The binder covered a mixed surface on a bacterial glyoxalase, made up of several loops, the strands beside them and parts of the neighboring helices. Acidic and polar groups lay there among patches of hydrophobic side chains. The binder, a 90-residue miniprotein, reached this surface with its N-terminal loop and its second and third helices.

Target sequence: MPNSSKSRTTHIPGNKCTATDTEDATPRISSIVETALYVNDLARALRFYGEALQLRRIDGDDRFVAFAAGAHHVLLLFLQGSSLEPVAINGSGTIPPHDAAGPAHIAFGIAPTDISWWRDRLRQHDVEIESEITWPRGGRSLFFRDPEQHLVELITPGVWEVY

Starting binder sequence: SRRFRVYPGAAASLLEQDPETYAAWQEFHRQRRELLREARELRAAGEMTPEDREEFRRRAEAKRAVGREFNDRIDEAGAEGYRELRRRAQ

A model of the two together, with the target as the first chain:
């Protein structure tokens, strides 16, 4: 009876844990691509994110600025109250109205080896660190405020399961 | 390069130094939802005119100016709070 003892090798604990996503054709969201912050002073915010944080501007006008945040993500800065009307996209439809009020939160990823460099750069721009955390998984976070009181975080790998 | 004057605990410093201005800052956030709500309601009713759009633009710009004034007051409160902390540390 070779098949029974046999197949003892076939009942592998965790078989249902070995199923792969390639066998599941269900569409999934792949990422967060855009994040928006709202500001009262776009010029001051542009200098903070562009100069102090060295994000690269990739688009904008007098209503908003878009920064590349790494290779695949976009930070949008909107003048608060400048998007109360739908925006027509020729031949495609509209962007519905949007706005926000009060301080929000965003985190940017950095390499662990760059923590001291960022601490020094923030100091150079008179941006004081409000809190610093070493997380249980070993990751690090630096928390500070932008000129609008939004809570900004620089975070390393080792905080989240996925980062 | 330019200084941003963003101090830790600036909002808490404002609350301690000038609680009436802090409360006004919080109320200001609530008031912004009213402007967005009014615009959405007028549009949904089909009653938004070009003059209404211009009025909302003017009101939004005025709100941003007030927001910048709050930013300045928070910056000032943060600076004073930071100086006080440094004095106590010596």
């Amino acid at each position: 009876m070779p098949n029974s003892s046999k197949s003892r090798t076939t009942h592998i604990p965790g078989n249902k844990c070995t199923a792969t996503d390639t066998e599941d054709a269900t569409p999934r969201i792949s990422s967060i691509v855009e994040t928006a912050l709202y500001v009262n002073d776009l010029a001051r915010a542009l200098r903070f994110y562009g100069e102090a944080l060295q994000l690269r501007r990739i688009d904008g006008d007098d209503r908003f600025v878009a920064f590349a945040a790494g290779a695949h993500h976009v930070l949008l800065l909107f003048l608060q109250g400048s998007s109360l009307e739908p925006v027509a996209i020729n031949g495609s439809g509209t962007i519905p109205p949007h706005d926000a009020a009060g301080p929000a939160h965003i985190a940017f990823g950095i390499a662990p080896t760059d923590i001291s460099w960022w601490r020094d750069r923030l100091r150079q721009h008179d941006v004081e660190i409000e809190s610093e955390i070493t997380w249980p998984r070993g990751g690090r976070s630096l928390f500070f405020r932008d000129p609008e009181q939004h809570l900004v975080e620089l975070i390393t790998p080792g905080v989240w399961e996925v980062y | 390069s330019r200084r941003f004057r963003v101090y830790p605990g600036a909002a808490a410093s404002l609350l301690e130094q000038d609680p009436e201005t802090y409360a006004a800052w919080q109320e200001f956030h609530r008031q912004r939802r009213e402007l967005l709500r009014e615009a959405r309601e007028l549009r949904a009713a089909g009653e938004m005119t070009p003059e209404d759009r211009e009025e909302f633009r003017r009101r939004a710009e005025a709100k941003r100016a007030v927001g910048r004034e709050f930013n300045d007051r928070i910056d000032e409160a943060g600076a004073e709070g930071y100086r006080e902390l440094r004095r106590r540390a010596q």

All structures here were modeled, so every effect on binding is a prediction and not a measurement. Mutations always refer to the binder, and the starting design was the first running best.

## Variant 1

With P8->A + R64->K, computed binding went down sharply. P8 had rested on target E128 and E130, while R64 lay against target L79 and Q80 and hydrogen-bonded to the Q80 backbone. Lysine's shorter reach may have mattered, but no reliable complex emerged to show it.

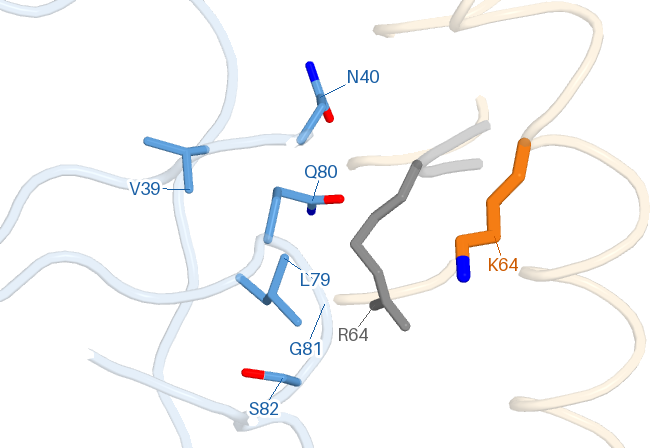
R64->K laid onto the earlier pose near target L79 and Q80, with the old side chain gray, the new one orange and target residues blue. Throughout, dashed lines are the polar contacts of just the one model drawn; the text counts only contacts that most of the models share.

## Variant 2

R32->I + L35->M left computed binding about the same. In helix 2, I32 still touched target Q80 and A101 but lacked arginine's hydrogen bonds to target N40 and Q80, and M35 only grazed target L84. The contacts did not explain why these losses cost so little. Neither mutation was kept.

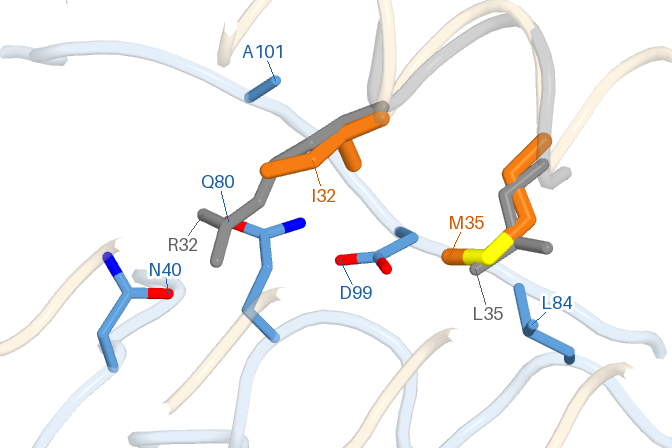
R32->I + L35->M beside target N40, Q80, L84 and A101.

## Variant 3

V6->K + W25->Y was predicted to bind far worse, and its placement on the target was uncertain. V6 had hydrogen-bonded backbone to backbone with target D126 and E128, and W25 had covered target P103 and Q149. A positive charge near target R145, or a smaller ring at 25, could have been responsible.

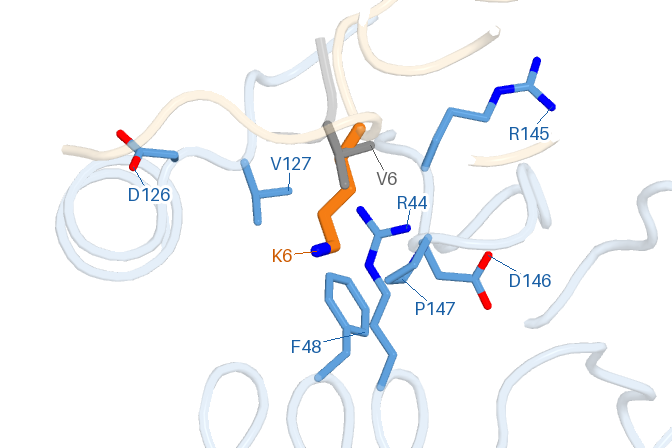
V6->K laid onto the earlier pose near target F48, R145 and D146.

## Variant 4

Computed binding went down with Y7->L + L36->V. L7 gained a backbone hydrogen bond to target E130, and V36 still reached target L84 and D99. However, binder F4 lost its backbone bond to target R44 and its packing on target H125, which may have outweighed the gain.

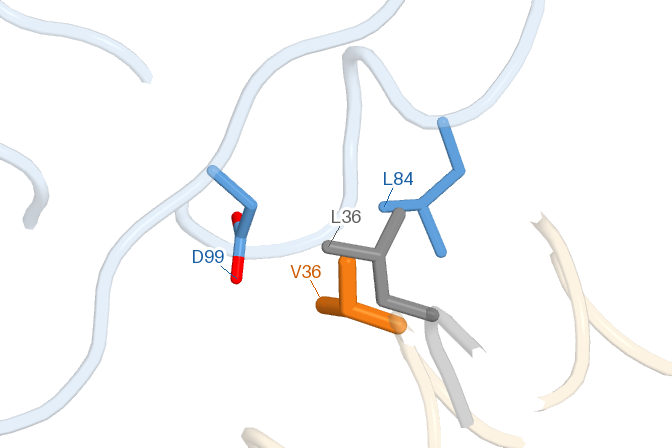
L36->V beside target L84 and D99.

## Variant 5

For G9->P + A11->E, computed binding fell steeply. P9 settled against target E130 and E11 formed a salt bridge with target R145, but the binder shifted, pulling its F4 away from target R44, R47 and F48. The new contacts apparently could not replace that aromatic anchor.

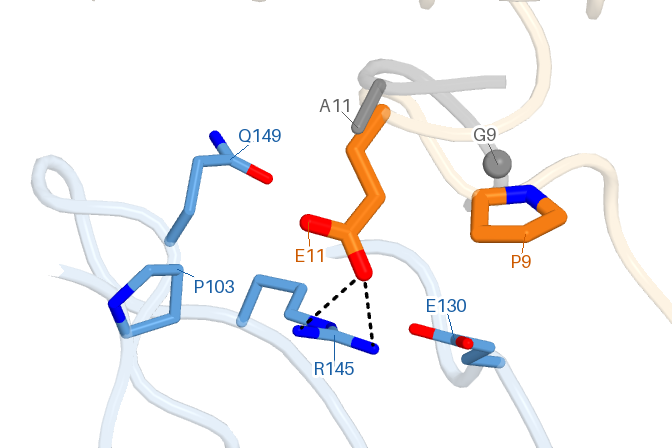
G9->P + A11->E near target E130, R145 and Q149.

## Variant 6

R2->W + R68->Y was predicted to bind much worse. Position 2 made little contact with either side chain. In helix 3, R68 had hydrogen-bonded to the backbone of target N40, whereas Y68 touched only target D41. Binder G67 and N71 picked up bonds to that asparagine, but binder F4 lost its bond to target R44. Arginine probably suited this polar, acidic loop better.

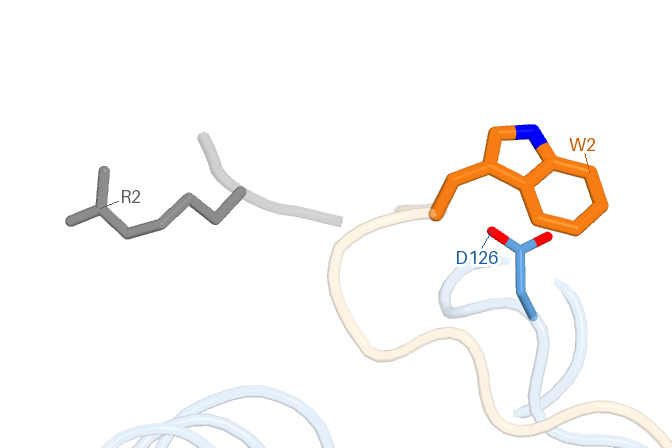
R2->W near target D126, with the old binder laid onto the new pose.

## Variant 7

Computed binding went up with R32->Q + D52->V, which became the running best. Q32 retained the hydrogen bonds to target N40 and Q80 and added one from its own backbone to Q80. Binder H29 and R33 also closed onto target A101. The shorter amide may have let helix 2 sit more snugly, although V52, with no consistent target contact, could have contributed indirectly.

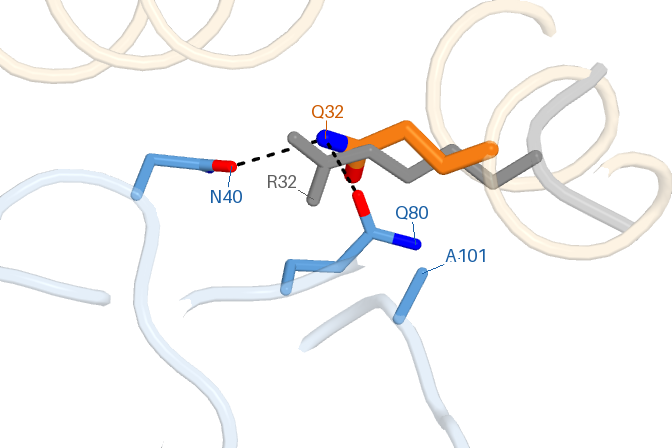
R32->Q among target N40, Q80 and A101.

## Variant 8

L35->Q + I74->Q was predicted to bind worse than the new running best. Q35 stayed on target L84 and added a hydrogen bond to target Q80, but binder Q32 lost its backbone bond to that same residue. In helix 3, Q74 touched target Q149 as isoleucine had. The added polarity seemed merely to trade one bond for another.

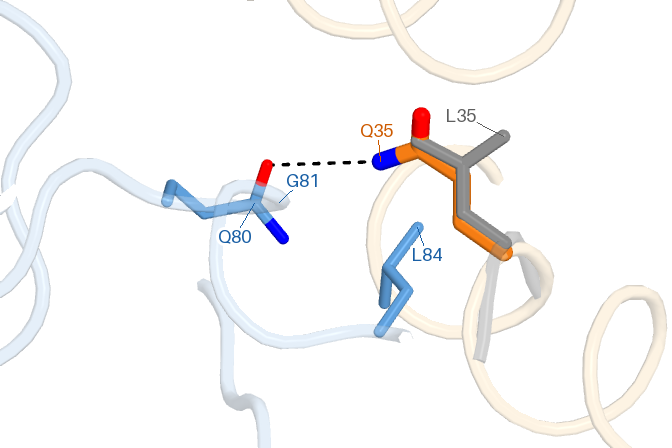
L35->Q beside target Q80, G81 and L84.

## Variant 9

R64->Q + G67->N brought a large drop in computed binding. No dependable pose was found. Glutamine may have been too short to reproduce R64's bond to the target Q80 backbone, or asparagine may have crowded target N40, which G67 had only skimmed.

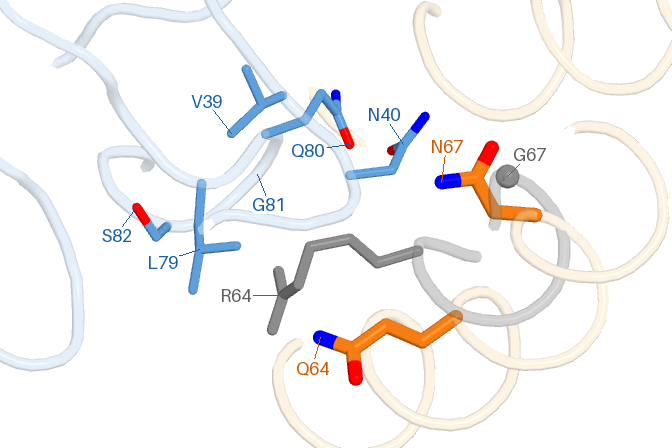
R64->Q + G67->N laid onto the earlier pose near target N40, L79 and Q80.

## Variant 10

With V6->Q + R43->I, computed binding went down. Q6 added hydrogen bonds to target R44 and the target D146 backbone. In helix 2, however, I43 merely touched target E85, giving up arginine's salt bridge to it and hydrogen bond to the target L84 backbone. That loss, or the cost of burying an amide at 6, could explain the decline.

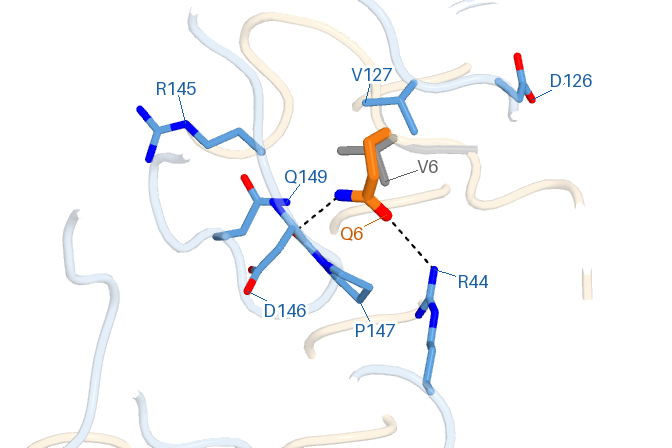
V6->Q among target R44, V127, R145 and D146.

## Variant 11

The L36->I + N71->F variant was predicted to bind worse. I36 gained target A100 but lost target P97 and H98, and F71 replaced a hydrogen bond to target E148 with packing. Binder H29, Q32 and R33 also lost contacts, suggesting that helix 2 fitted less well. As with valine earlier, branching near the backbone may have been awkward at 36.

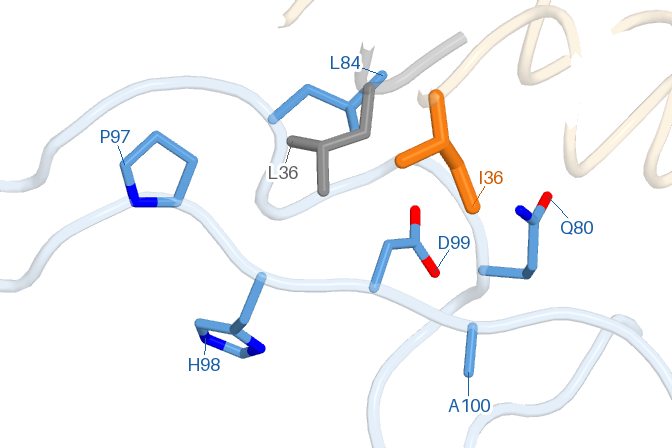
L36->I near target L84, P97, H98, D99 and A100.

## Variant 12

Computed binding went down markedly for R64->M + I74->M. M64 still lay on target L79 but made no bond to the target Q80 backbone, and M74 hardly reached target Q149. All three replacements of R64 had fared badly, pointing to a need for its long hydrogen-bond donor, though each came with another mutation.

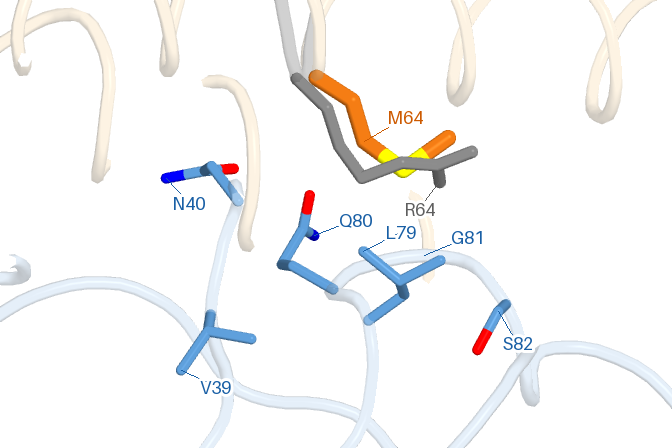
R64->M beside target N40, L79 and Q80.

## Variant 13

W25->Q + G67->Y was predicted to bind far worse and could not be placed with confidence. Glutamine removed the broad ring that had covered target P103 and Q149, while tyrosine added bulk near target N40. Both positions had appeared in earlier large drops, so either could have been the cause.

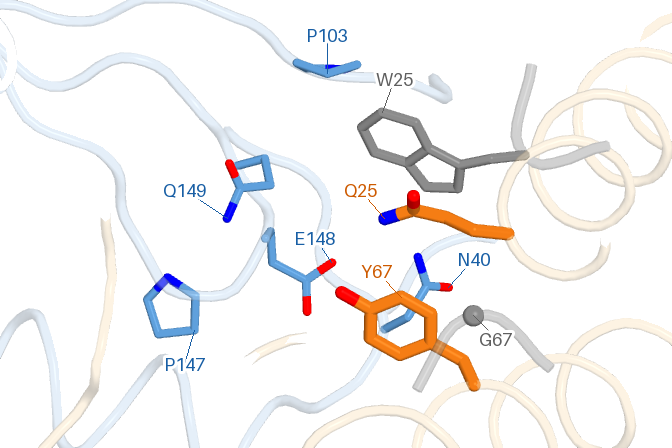
W25->Q + G67->Y laid onto the earlier pose near target N40, P103 and Q149.

## Variant 14

V6->I + G9->N was predicted to bind better and took over as the running best. I6 preserved the backbone bonds to target D126 and E128 and extended its packing to target F48, V127 and P147, as though one more carbon filled a hydrophobic hollow. N9 lay against target E130 and bonded to it through the binder backbone. Either mutation, or both, may have helped.

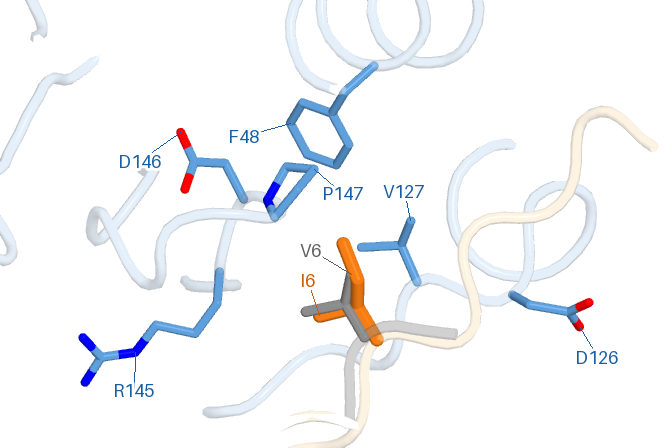
V6->I among target F48, V127, R145, D146 and P147.

## Variant 15

Computed binding went down after I6->Y + H29->F. In helix 2, F29 added a contact with target P103. Y6, however, no longer packed on target R145 and D146, and binder F4 lost its hold on target R44, F48 and A52. The tyrosine was probably too large to sit beside F4 without displacing it.

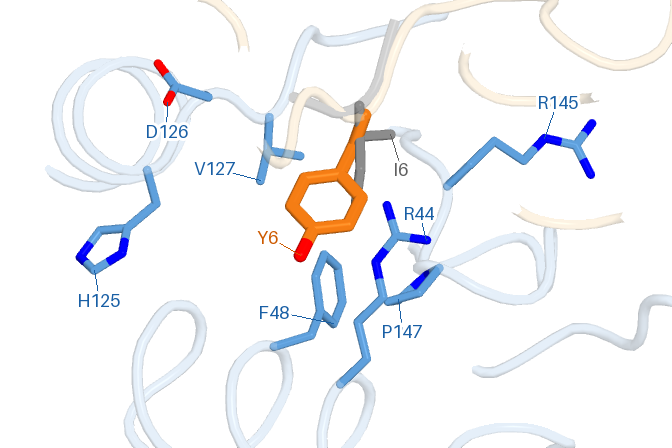
I6->Y near target R44, F48, V127 and P147.

## Variant 16

Q32->L + M48->Q was predicted to bind worse. L32 kept its packing but lost the hydrogen bonds to target N40 and Q80, and in a binder loop Q48 scarcely met target E85, where methionine had rested. Since isoleucine at 32 had roughly matched arginine, the loss may have reflected glutamine's particular fit more than hydrogen bonding alone.

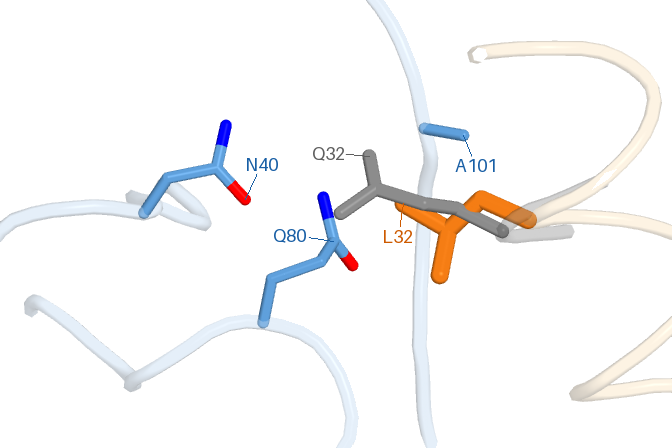
Q32->L beside target N40, Q80 and A101.

## Variant 17

With Y7->A + A10->L, computed binding went down by a wide margin. A7 lost tyrosine's faint contact with target E128, L10 in helix 1 gained packing on target Q149, and binder R5 lost a backbone bond to target D126. These small changes did not account for so large a drop.

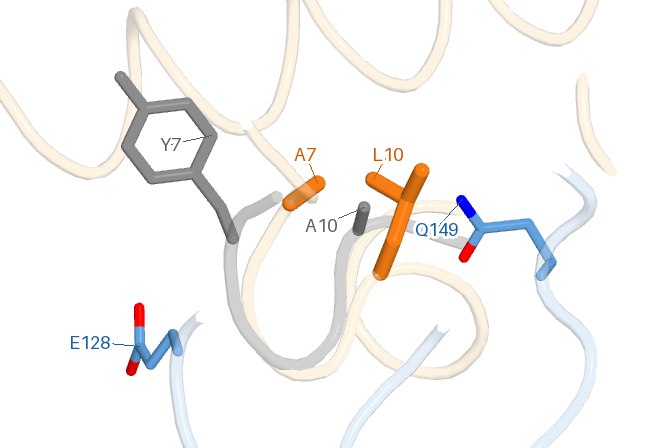
Y7->A + A10->L near target E128 and Q149.

## What the predictions favor

The best design overall was variant 14, carrying V6->I + G9->N + R32->Q + D52->V. It was predicted to bind far better than the start, with a confidently modeled interface.

Final binder sequence: SRRFRIYPNAAASLLEQDPETYAAWQEFHRQQRELLREARELRAAGEMTPEVREEFRRRAEAKRAVGREFNDRIDEAGAEGYRELRRRAQ

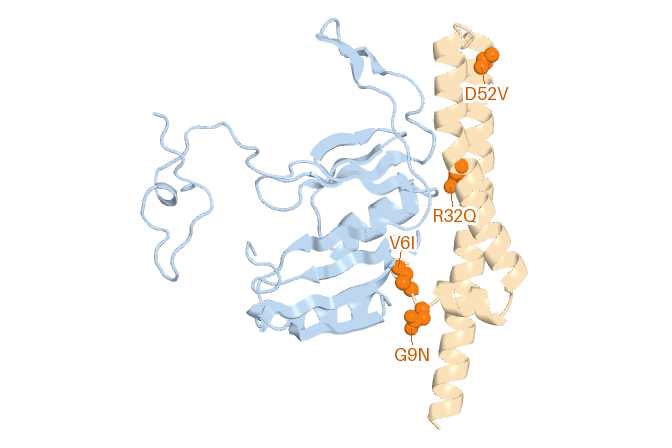
The whole final complex, with the target pale blue, the binder pale orange and side chains that differ from the start as orange spheres.

Because mutations came in pairs, preferences at single positions remained inferences. The predictions favored an N-terminal loop bonded along the target backbone from H125 to E128, with aromatic F4 against target R47, F48 and A52 and a medium-sized aliphatic side chain, preferably isoleucine, at 6. In helix 2 they favored W25 over target P103, a compact amide at 32 by target N40 and Q80, leucines at 35 and 36 on target L84, and R43 beside target E85. In helix 3 they favored arginines at 64 and 68 to reach the target backbone, polar N71 by target E148, and I74 on target Q149.

The changes to avoid were replacing those arginines or W25, putting charge or a large ring at 6, enlarging G67, and adding contacts that unseated F4.